# Nanobody swaps against a bacterial DUF190 domain-containing protein

Target sequence: MAIKATFFLPQRDNDGRDLTSEINAVQEECFVAFGGWTLMGYFKGVWRMESGVRQTDVSAVYMVILEEVDLPLLEAILKRFKAKTTQEAIFLEVVQNVDIRFL

Starting nanobody: QVQLVESGGGLVQAGGSLRLSCAASRSDYRLFFVGWYRQAPGKQRELVADISLVGSTRYADSVKGRFTIARDNAKNTAYLQMNSLKPEDTAVYYCNAEVFGSGSEELWGQGTQVTVSS

Predicted structure:
């Protein structure tokens, strides 16, 4: 059963470090695992960190289509991205029960 | 069932080297993420090193500069080269992997004893 997933990857880490190489790794991993990815756009966001500090960032928003059985692999990809950064959380939205067709 | 096949452990003197290997038991499954954890007697299991499909690596601070993780995708195998071994590296080393084939799953190896004598 196909699912649609949407996730946000910040362009810069909390200390200002550029995350382009980490994002490129997620892109390639998603291509290998799921056949592709879609960059939906860039969004400016504001978040309260656990410390209480306001964080403003620009995130790339990605969409992937995957089989439900492969959701744990997507989660592993995103957890590895998080582990290579100082991010406290990675946003992931999962929409199930979608009829996806490629004509 | 797909399993992880481990090899390469043993007894070595301090300052010596060992190479561990980990491969998927079935050719229709690929190693996606793969690495090693270790557990010494009386301690919790800890990450030693891992490597992604694209070659991105992580290392525990205690092994940086001494251990190198690598993968050979053609052989569907990962390797942990352990150099400049110390007695505190003595542990059971477990291969851990996300594998991808007709689905994905996380697997653990049965463990390989590494003993470093002083």
């Amino acid at each position: 059963m196909a699912i649609k997933a949407t996730f946000f990857l910040p362009q810069r880490d909390n200390d200002g470090r550029d995350l382009t190489s980490e994002i490129n790794a997620v892109q390639e991993e998603c291509f290998v695992a799921f056949g592709g990815w879609t960059l939906m756009g860039y969004f400016k966001g504001v978040w309260r960190m656990e410390s209480g500090v306001r964080q403003t960032d620009v995130s790339a928003v990605y969409m992937v289509i995957l089989e439900e059985v492969d959701l744990p692999l997507l989660e592993a990809i995103l957890k590895r991205f998080k582990a290579k950064t100082t991010q406290e959380a990675i946003f992931l939205e999962v929409v199930q029960n979608v009829d996806i067709r490629f004509l | 069932q797909v399993q992880l096949v481990e090899s390469g452990g043993g007894l070595v003197q301090a300052g010596g080297s060992l190479r561990l290997s980990c491969a998927a038991s079935r050719s229709d499954y690929r190693l996606f993420f793969v690495g090693w954890y270790r557990q010494a007697p009386g301690k919790q299991r800890e990450l030693v090193a891992d490597i992604s499909l694209v070659g991105s690596t992580r290392y525990a601070d205690s092994v940086k500069g001494r251990f190198t993780i690598a993968r050979d995708n053609a052989k569907n195998t990962a390797y942990l080269q352990m150099n400049s071994l110390k007695p505190e590296d003595t542990a059971v080393y477990y291969c851990n992997a996300e594998v991808f084939g007709s689905g994905s799953e996380e697997l653990w190896g049965q463990g390989t004893q590494v003993t470093v004598s002083s």

The site lay on the target's helices, where hydrophobic Val32, Ala33, Leu73, Ala76 and Ile77 were flanked by acidic Glu28, Glu29 and Asp70 and basic Arg80 and Lys84. Numbering is sequential along each chain, without an antibody scheme, and all swaps are in the nanobody. Every structure here, and every gain or loss in binding, was computed rather than measured.

## p.Ile51Trp

Ile51 in CDR2 only grazed target Arg80. With tryptophan in place, predicted binding fell sharply. The variant could not be placed reliably; this position usually faces the nanobody core, so the large ring may have distorted the loop.

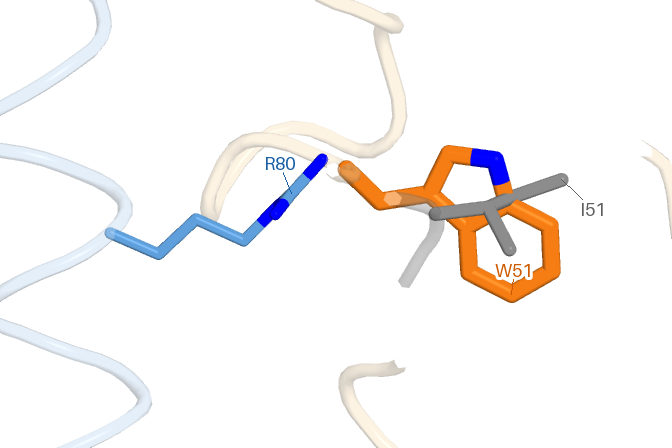
The p.Ile51Trp swap near Arg80, with the old side chain gray, the new one orange and target residues blue. Each close-up shows one of several predicted models, with close polar atoms joined by dashes; the text counts only contacts that most of the models share.

## p.Ser104Pro

Ser104 in CDR3 rested against target Leu73. According to the model, proline greatly decreased binding. No dependable pose emerged, perhaps because proline restricts the backbone and cannot donate a hydrogen bond.

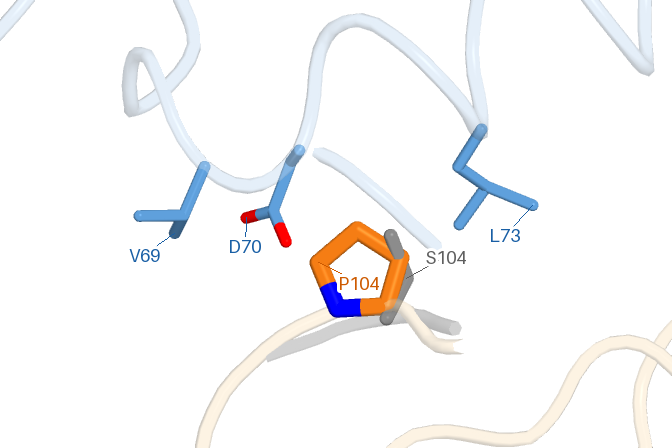
The p.Ser104Pro swap with target Val69, Asp70 and Leu73.

## p.Phe33His

Phe33 in CDR1 lay against target Glu29, Ala76, Ile77 and Arg80. When histidine was tried, modelled binding dropped steeply. The complex became uncertain, suggesting that a smaller, polar ring suited this largely nonpolar patch poorly.

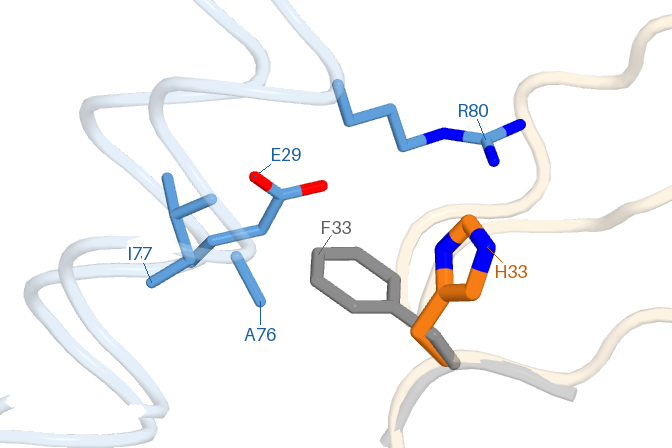
The p.Phe33His swap with target Glu29, Ala76, Ile77 and Arg80.

## p.Ile51Ser/p.Glu98Leu

Ile51 skimmed target Arg80, while Glu98 in CDR3 met target Ala76. Against the best design so far, the pair conferred much weaker predicted binding. The pose was unreliable. Serine may have left a core cavity, but neither swap was tested alone.

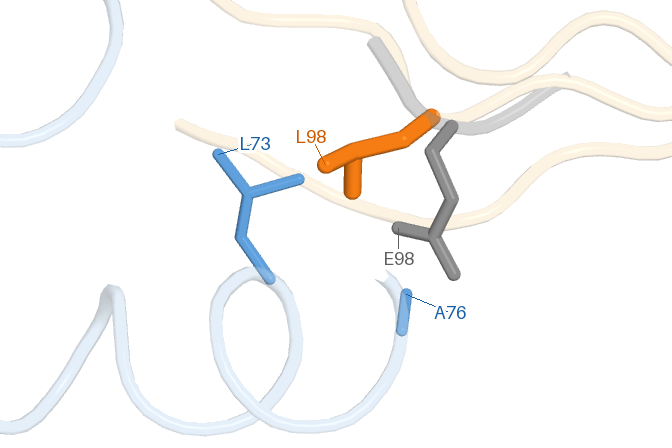
The p.Glu98Leu swap with target Leu73 and Ala76.

## p.Thr57Asp

The backbone of Thr57 in CDR2 hydrogen-bonded to target Lys84. With aspartate in place, predicted binding fell. The model found no convincing pose despite the complementary charges nearby, possibly because the backbone lost the support of a β-branched side chain.

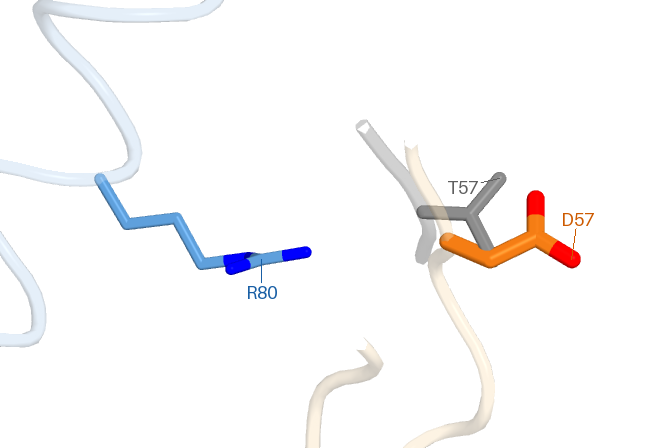
The p.Thr57Asp swap near target Arg80.

## p.Gly103Val

Gly103 in CDR3 brushed target Val69 and Asp70. According to the model, valine decreased binding substantially. Placement was uncertain; the loop may have needed glycine's flexibility or small size.

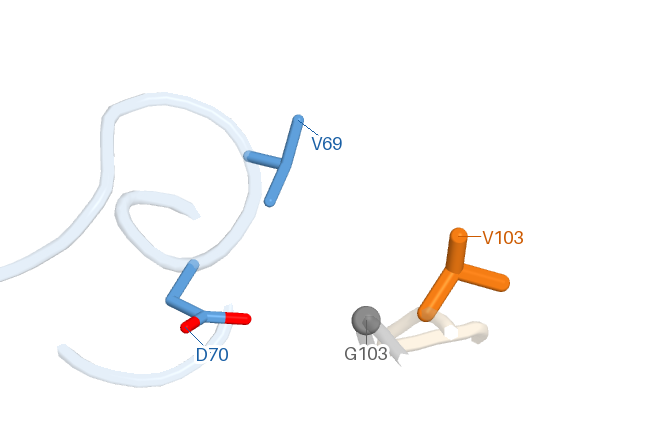
The p.Gly103Val swap with target Val69 and Asp70.

## p.Thr57Ile

Isoleucine replaced Thr57, whose backbone bonded to target Lys84. Binding rose in the model, and this variant became the best design so far.

Ile57 lost that bond and made only glancing contact with target Arg80 and Lys84. However, binder Ser52 traded packing against target Arg80 for a hydrogen bond to Glu29, Ser56 gained another bond to Arg80, and Val54 reached Glu29. Binder Ser104 lost its packing against target Leu73. The benefit was probably indirect: isoleucine, β-branched unlike aspartate, may have seated CDR2 better.

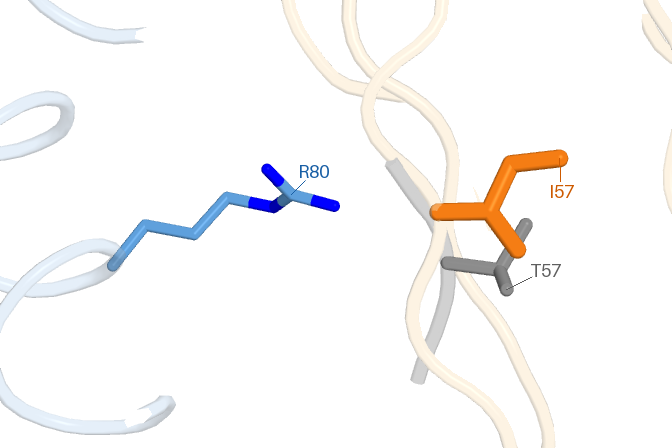
The p.Thr57Ile swap near target Arg80.

## p.Ser52Tyr/p.Ser56Leu

In CDR2, Ser52 now hydrogen-bonded to target Glu29, and Ser56 to Arg80 and Lys84. Compared with the best design so far, these swaps conferred greatly diminished predicted binding. No trustworthy pose remained. Both replaced a small hydrogen-bonding side chain with a bulky one, so either could have been responsible.

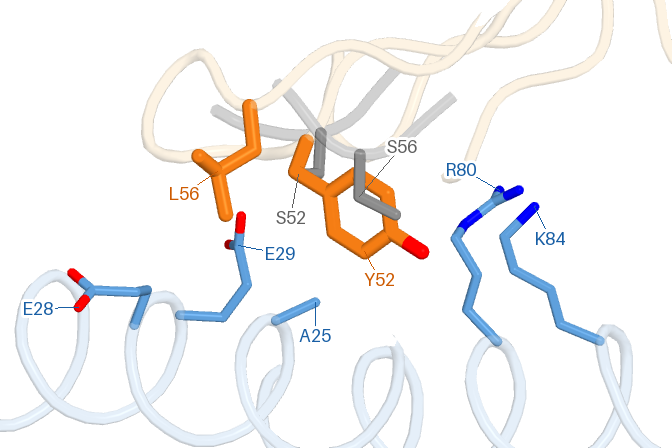
The p.Ser52Tyr/p.Ser56Leu swaps with target Glu29, Arg80 and Lys84.

## p.Phe33Tyr/p.Ser104Glu

Phe33 covered target Glu29, Ala76, Ile77 and Arg80, while Ser104 hydrogen-bonded to the backbone of target Leu73. With both swaps in place, expected binding fell a long way. The pose was unresolved. A buried tyrosine hydroxyl or a glutamate close to target Asp70 might each have been costly.

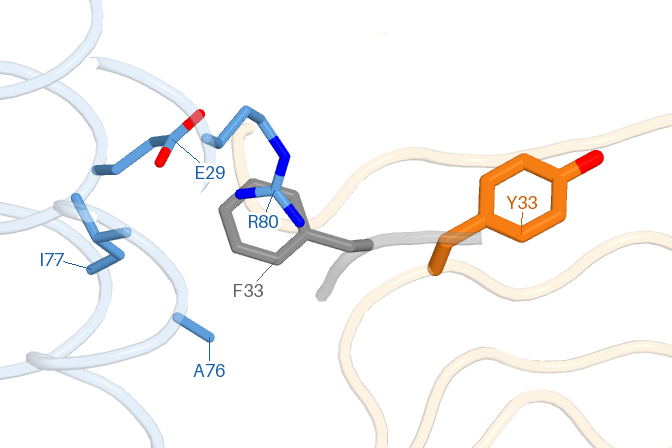
The p.Phe33Tyr swap with target Glu29, Ala76, Ile77 and Arg80.

## p.Ser56Asn

Ser56 bonded to target Arg80 through both backbone and side chain, and also to Lys84. According to the model, asparagine sharply decreased binding. The variant had no reliable placement, suggesting that serine's size and geometry mattered as well as its polarity.

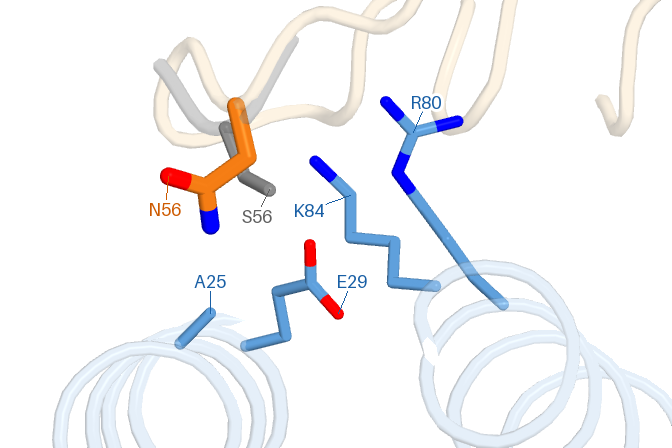
The p.Ser56Asn swap with target Glu29, Arg80 and Lys84.

## p.Ser56Leu/p.Gly103Leu

Ser56 held target Arg80 and Lys84, and Gly103 just reached target Val69 and Asp70. When leucine was tried at both, modelled binding dropped heavily. The complex was poorly defined. Both positions had already resisted larger residues, so crowding at either was plausible.

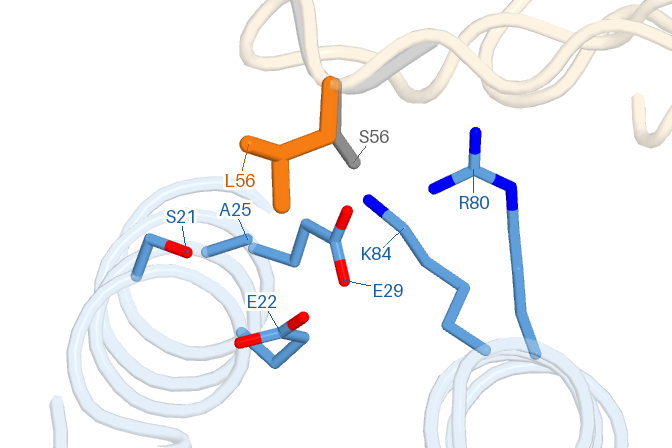
The p.Ser56Leu swap with target Glu29, Arg80 and Lys84.

## p.Phe32His

Phe32 in CDR1 spanned target Glu29, Val32, Ala33, Leu73 and Ile77. Relative to the best design so far, histidine conferred far weaker predicted binding. No firm pose was found, probably because this hydrophobic surface needed a large nonpolar partner.

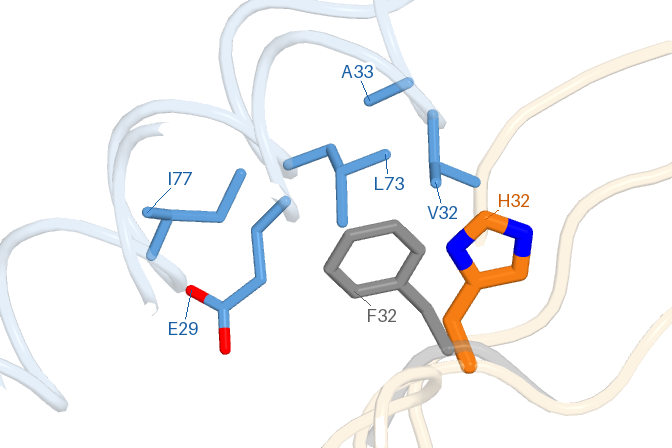
The p.Phe32His swap with target Glu29, Val32, Ala33, Leu73 and Ile77.

## p.Ile51Phe/p.Gly103Asp

Ile51 lightly contacted target Arg80, as Gly103 did Val69 and Asp70. With this pair in place, predicted binding fell steeply. The pose was again uncertain. Core crowding by phenylalanine and loss of the loop's glycine could not be told apart as causes.

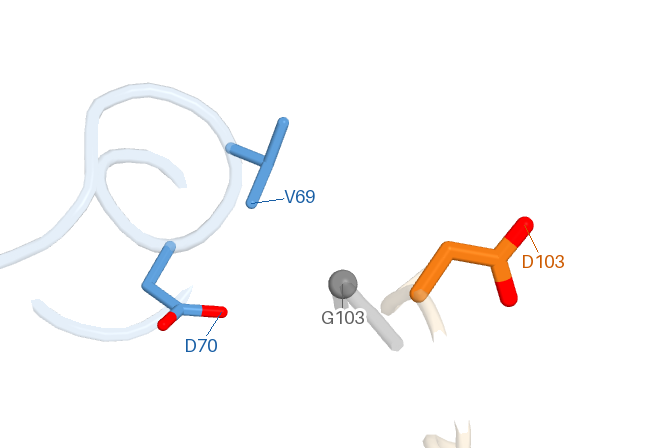
The p.Gly103Asp swap with target Val69 and Asp70.

## p.Phe33Asp

Aspartate replaced the ring lying among target Glu29, Ala76, Ile77 and Arg80. According to the model, this greatly decreased binding. No credible pose survived; any attraction to Arg80 apparently could not offset the lost nonpolar packing.

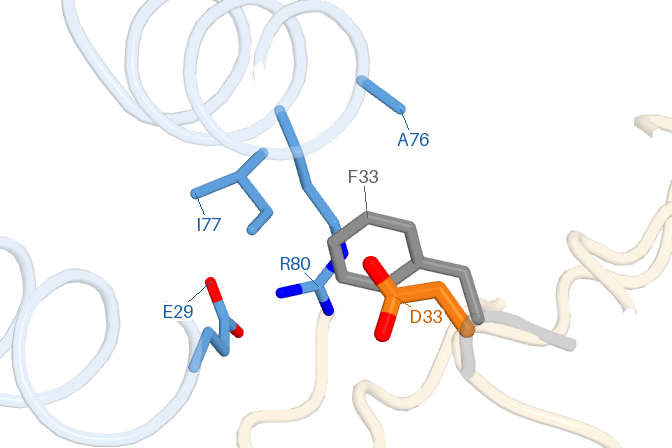
The p.Phe33Asp swap with target Glu29, Ala76, Ile77 and Arg80.

## p.Val54Ser

Val54 in CDR2 leaned on target Glu28 and Glu29. When serine was tried, modelled binding dropped sharply. The variant could not be positioned with confidence. Valine may have been covering the nonpolar stems of these glutamates, which serine would do poorly.

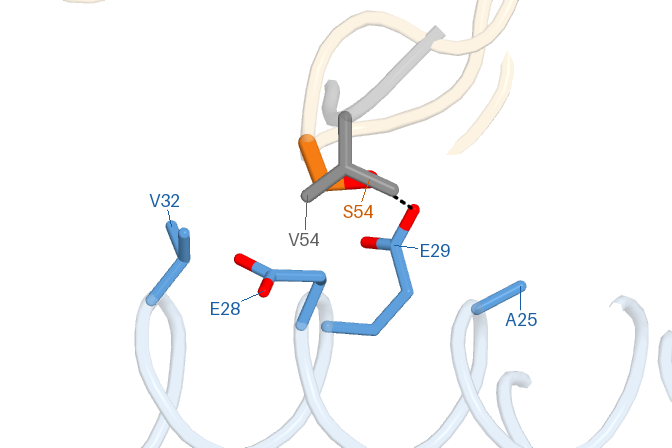
The p.Val54Ser swap with target Ala25, Glu28, Glu29 and Val32.

## p.Phe100Gln

Phe100 in CDR3 now rested only on target Leu73. Judged against the best design so far, glutamine conferred improved predicted binding, and it was kept alongside Ile57.

Gln100 retained the Leu73 contact and hydrogen-bonded to target Asp70 and the backbone of Ala33. Binder Arg30 gained a bond to the backbone of target Val32, Ser104 formed a backbone-to-backbone bond with Val69, and Phe33 reached Leu73. The amide probably satisfied polar groups at the edge of the hydrophobic patch that a phenyl ring could not.

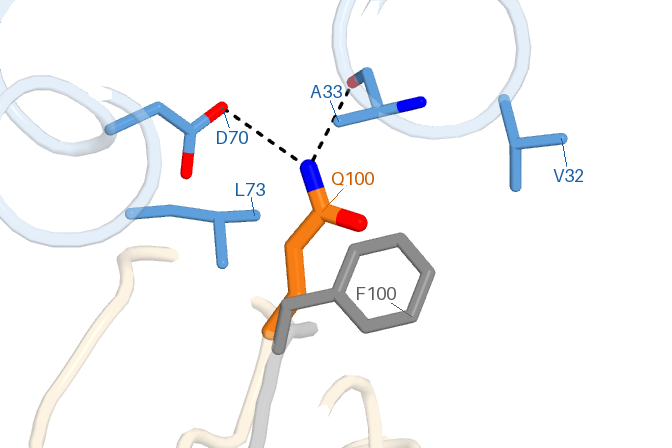
The p.Phe100Gln swap with target Val32, Ala33, Asp70 and Leu73.

## p.Arg58Ile/p.Glu98Met

Arg58 in CDR2 lay against target Arg80 and Lys84, its positive charge close to that of Arg80, while Glu98 touched target Ala76. With both swaps in place, predicted binding rose, and both were carried forward.

Ile58 kept the packing without the like charge, and Met98 spread across target Pro72, Leu73 and Ala76. Binder Asp50 added packing and a backbone hydrogen bond to target Arg80. Reduced repulsion and better hydrophobic coverage were both plausible reasons, but no variant separated them.

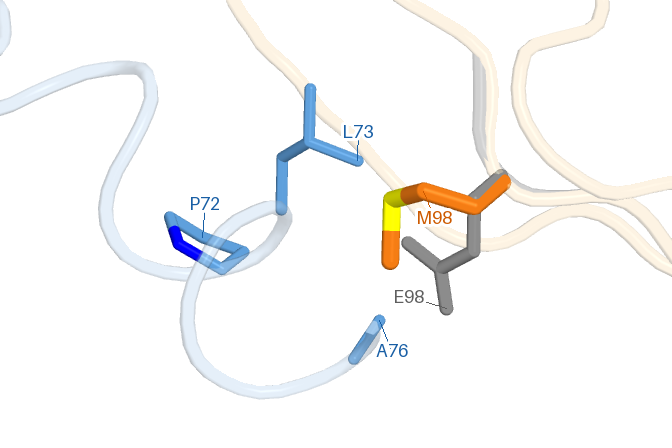
The p.Glu98Met swap with target Pro72, Leu73 and Ala76.

## p.Phe32Leu/p.Gln100His

Phe32 covered target Glu29, Val32, Ala33, Leu73 and Ile77, and Gln100 bonded to target Ala33 and Asp70. According to the model, the pair decreased binding by a wide margin.

Leu32 retained only Leu73, and His100 merely grazed Asp70. Binder Arg30 lost its bond to target Val32, and Met98 left Ala76, while Ser52 and Ser104 shifted their contacts. Lost packing and lost hydrogen bonds may both have contributed.

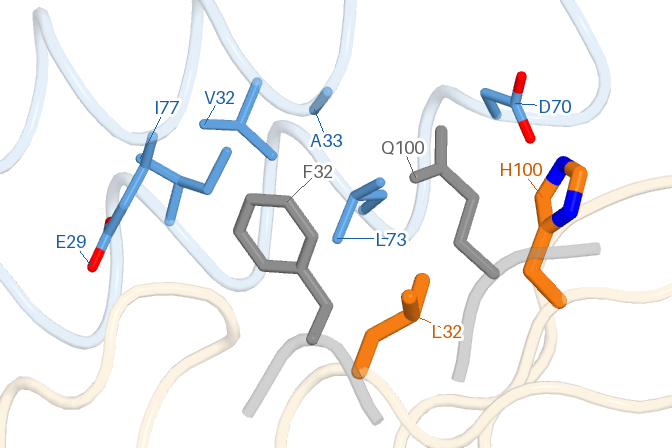
The p.Phe32Leu/p.Gln100His swaps with target Val32, Ala33, Asp70, Leu73 and Ile77.

## p.Gln100Leu

Gln100 lay against target Leu73 while bonding to Asp70 and the Ala33 backbone. When leucine was tried alone, modelled binding dropped.

Leu100 lost both bonds and only skimmed target Val32 and Leu73. Binder Arg30 and Asp50 each lost a hydrogen bond and Met98 lost target Ala76, which new contacts from Val54 and Ser104 apparently did not offset. Like the phenylalanine comparison, this suggested that the amide's bonding mattered more here than hydrophobicity.

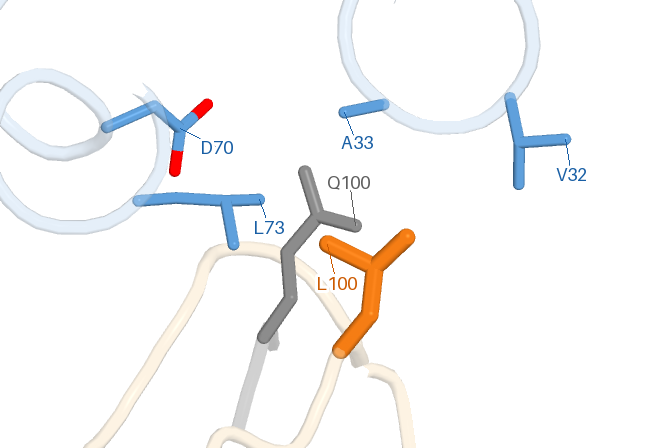
The p.Gln100Leu swap with target Val32, Ala33, Asp70 and Leu73.

## The final design

The best design overall was p.Thr57Ile/p.Arg58Ile/p.Glu98Met/p.Phe100Gln. It was predicted to bind far better than the starting nanobody, with a confidently modelled interface.

Final sequence: QVQLVESGGGLVQAGGSLRLSCAASRSDYRLFFVGWYRQAPGKQRELVADISLVGSIIYADSVKGRFTIARDNAKNTAYLQMNSLKPEDTAVYYCNAMVQGSGSEELWGQGTQVTVSS

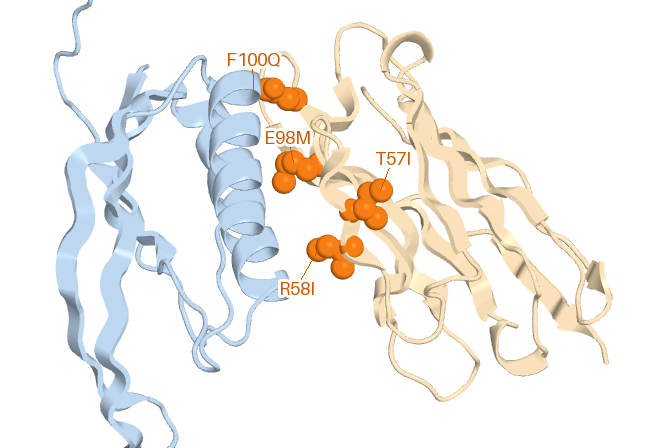
The final complex, with the target pale blue, the binder pale orange and side chains that differ from the start as orange spheres.

## What the target wanted from a binder

The predictions favored a hydrophobic centre with well-fitted polar contacts around it. Binder Phe32 and Phe33 covered the patch around target Leu73 and Ile77, and Val54 lay along Glu28 and Glu29. At the edges, binder Gln100 bonded to target Asp70 and the Ala33 backbone, Ser52 to Glu29, and Ser56 to Arg80 and Lys84, while Asp50 formed a salt bridge with Arg80.

Isoleucine was favored at binder position 57, apparently for loop support. Nonpolar Ile58 beside target Arg80 and Met98 over Pro72, Leu73 and Ala76 were favored as a pair.

The predictions argued against polar replacements at binder positions 32, 33 and 54, nonpolar residues at 100, aspartate at 57, proline at 104, and larger side chains at 56 or 103. They also favored leaving Ile51 and Gly103 alone, although both made little contact with the target.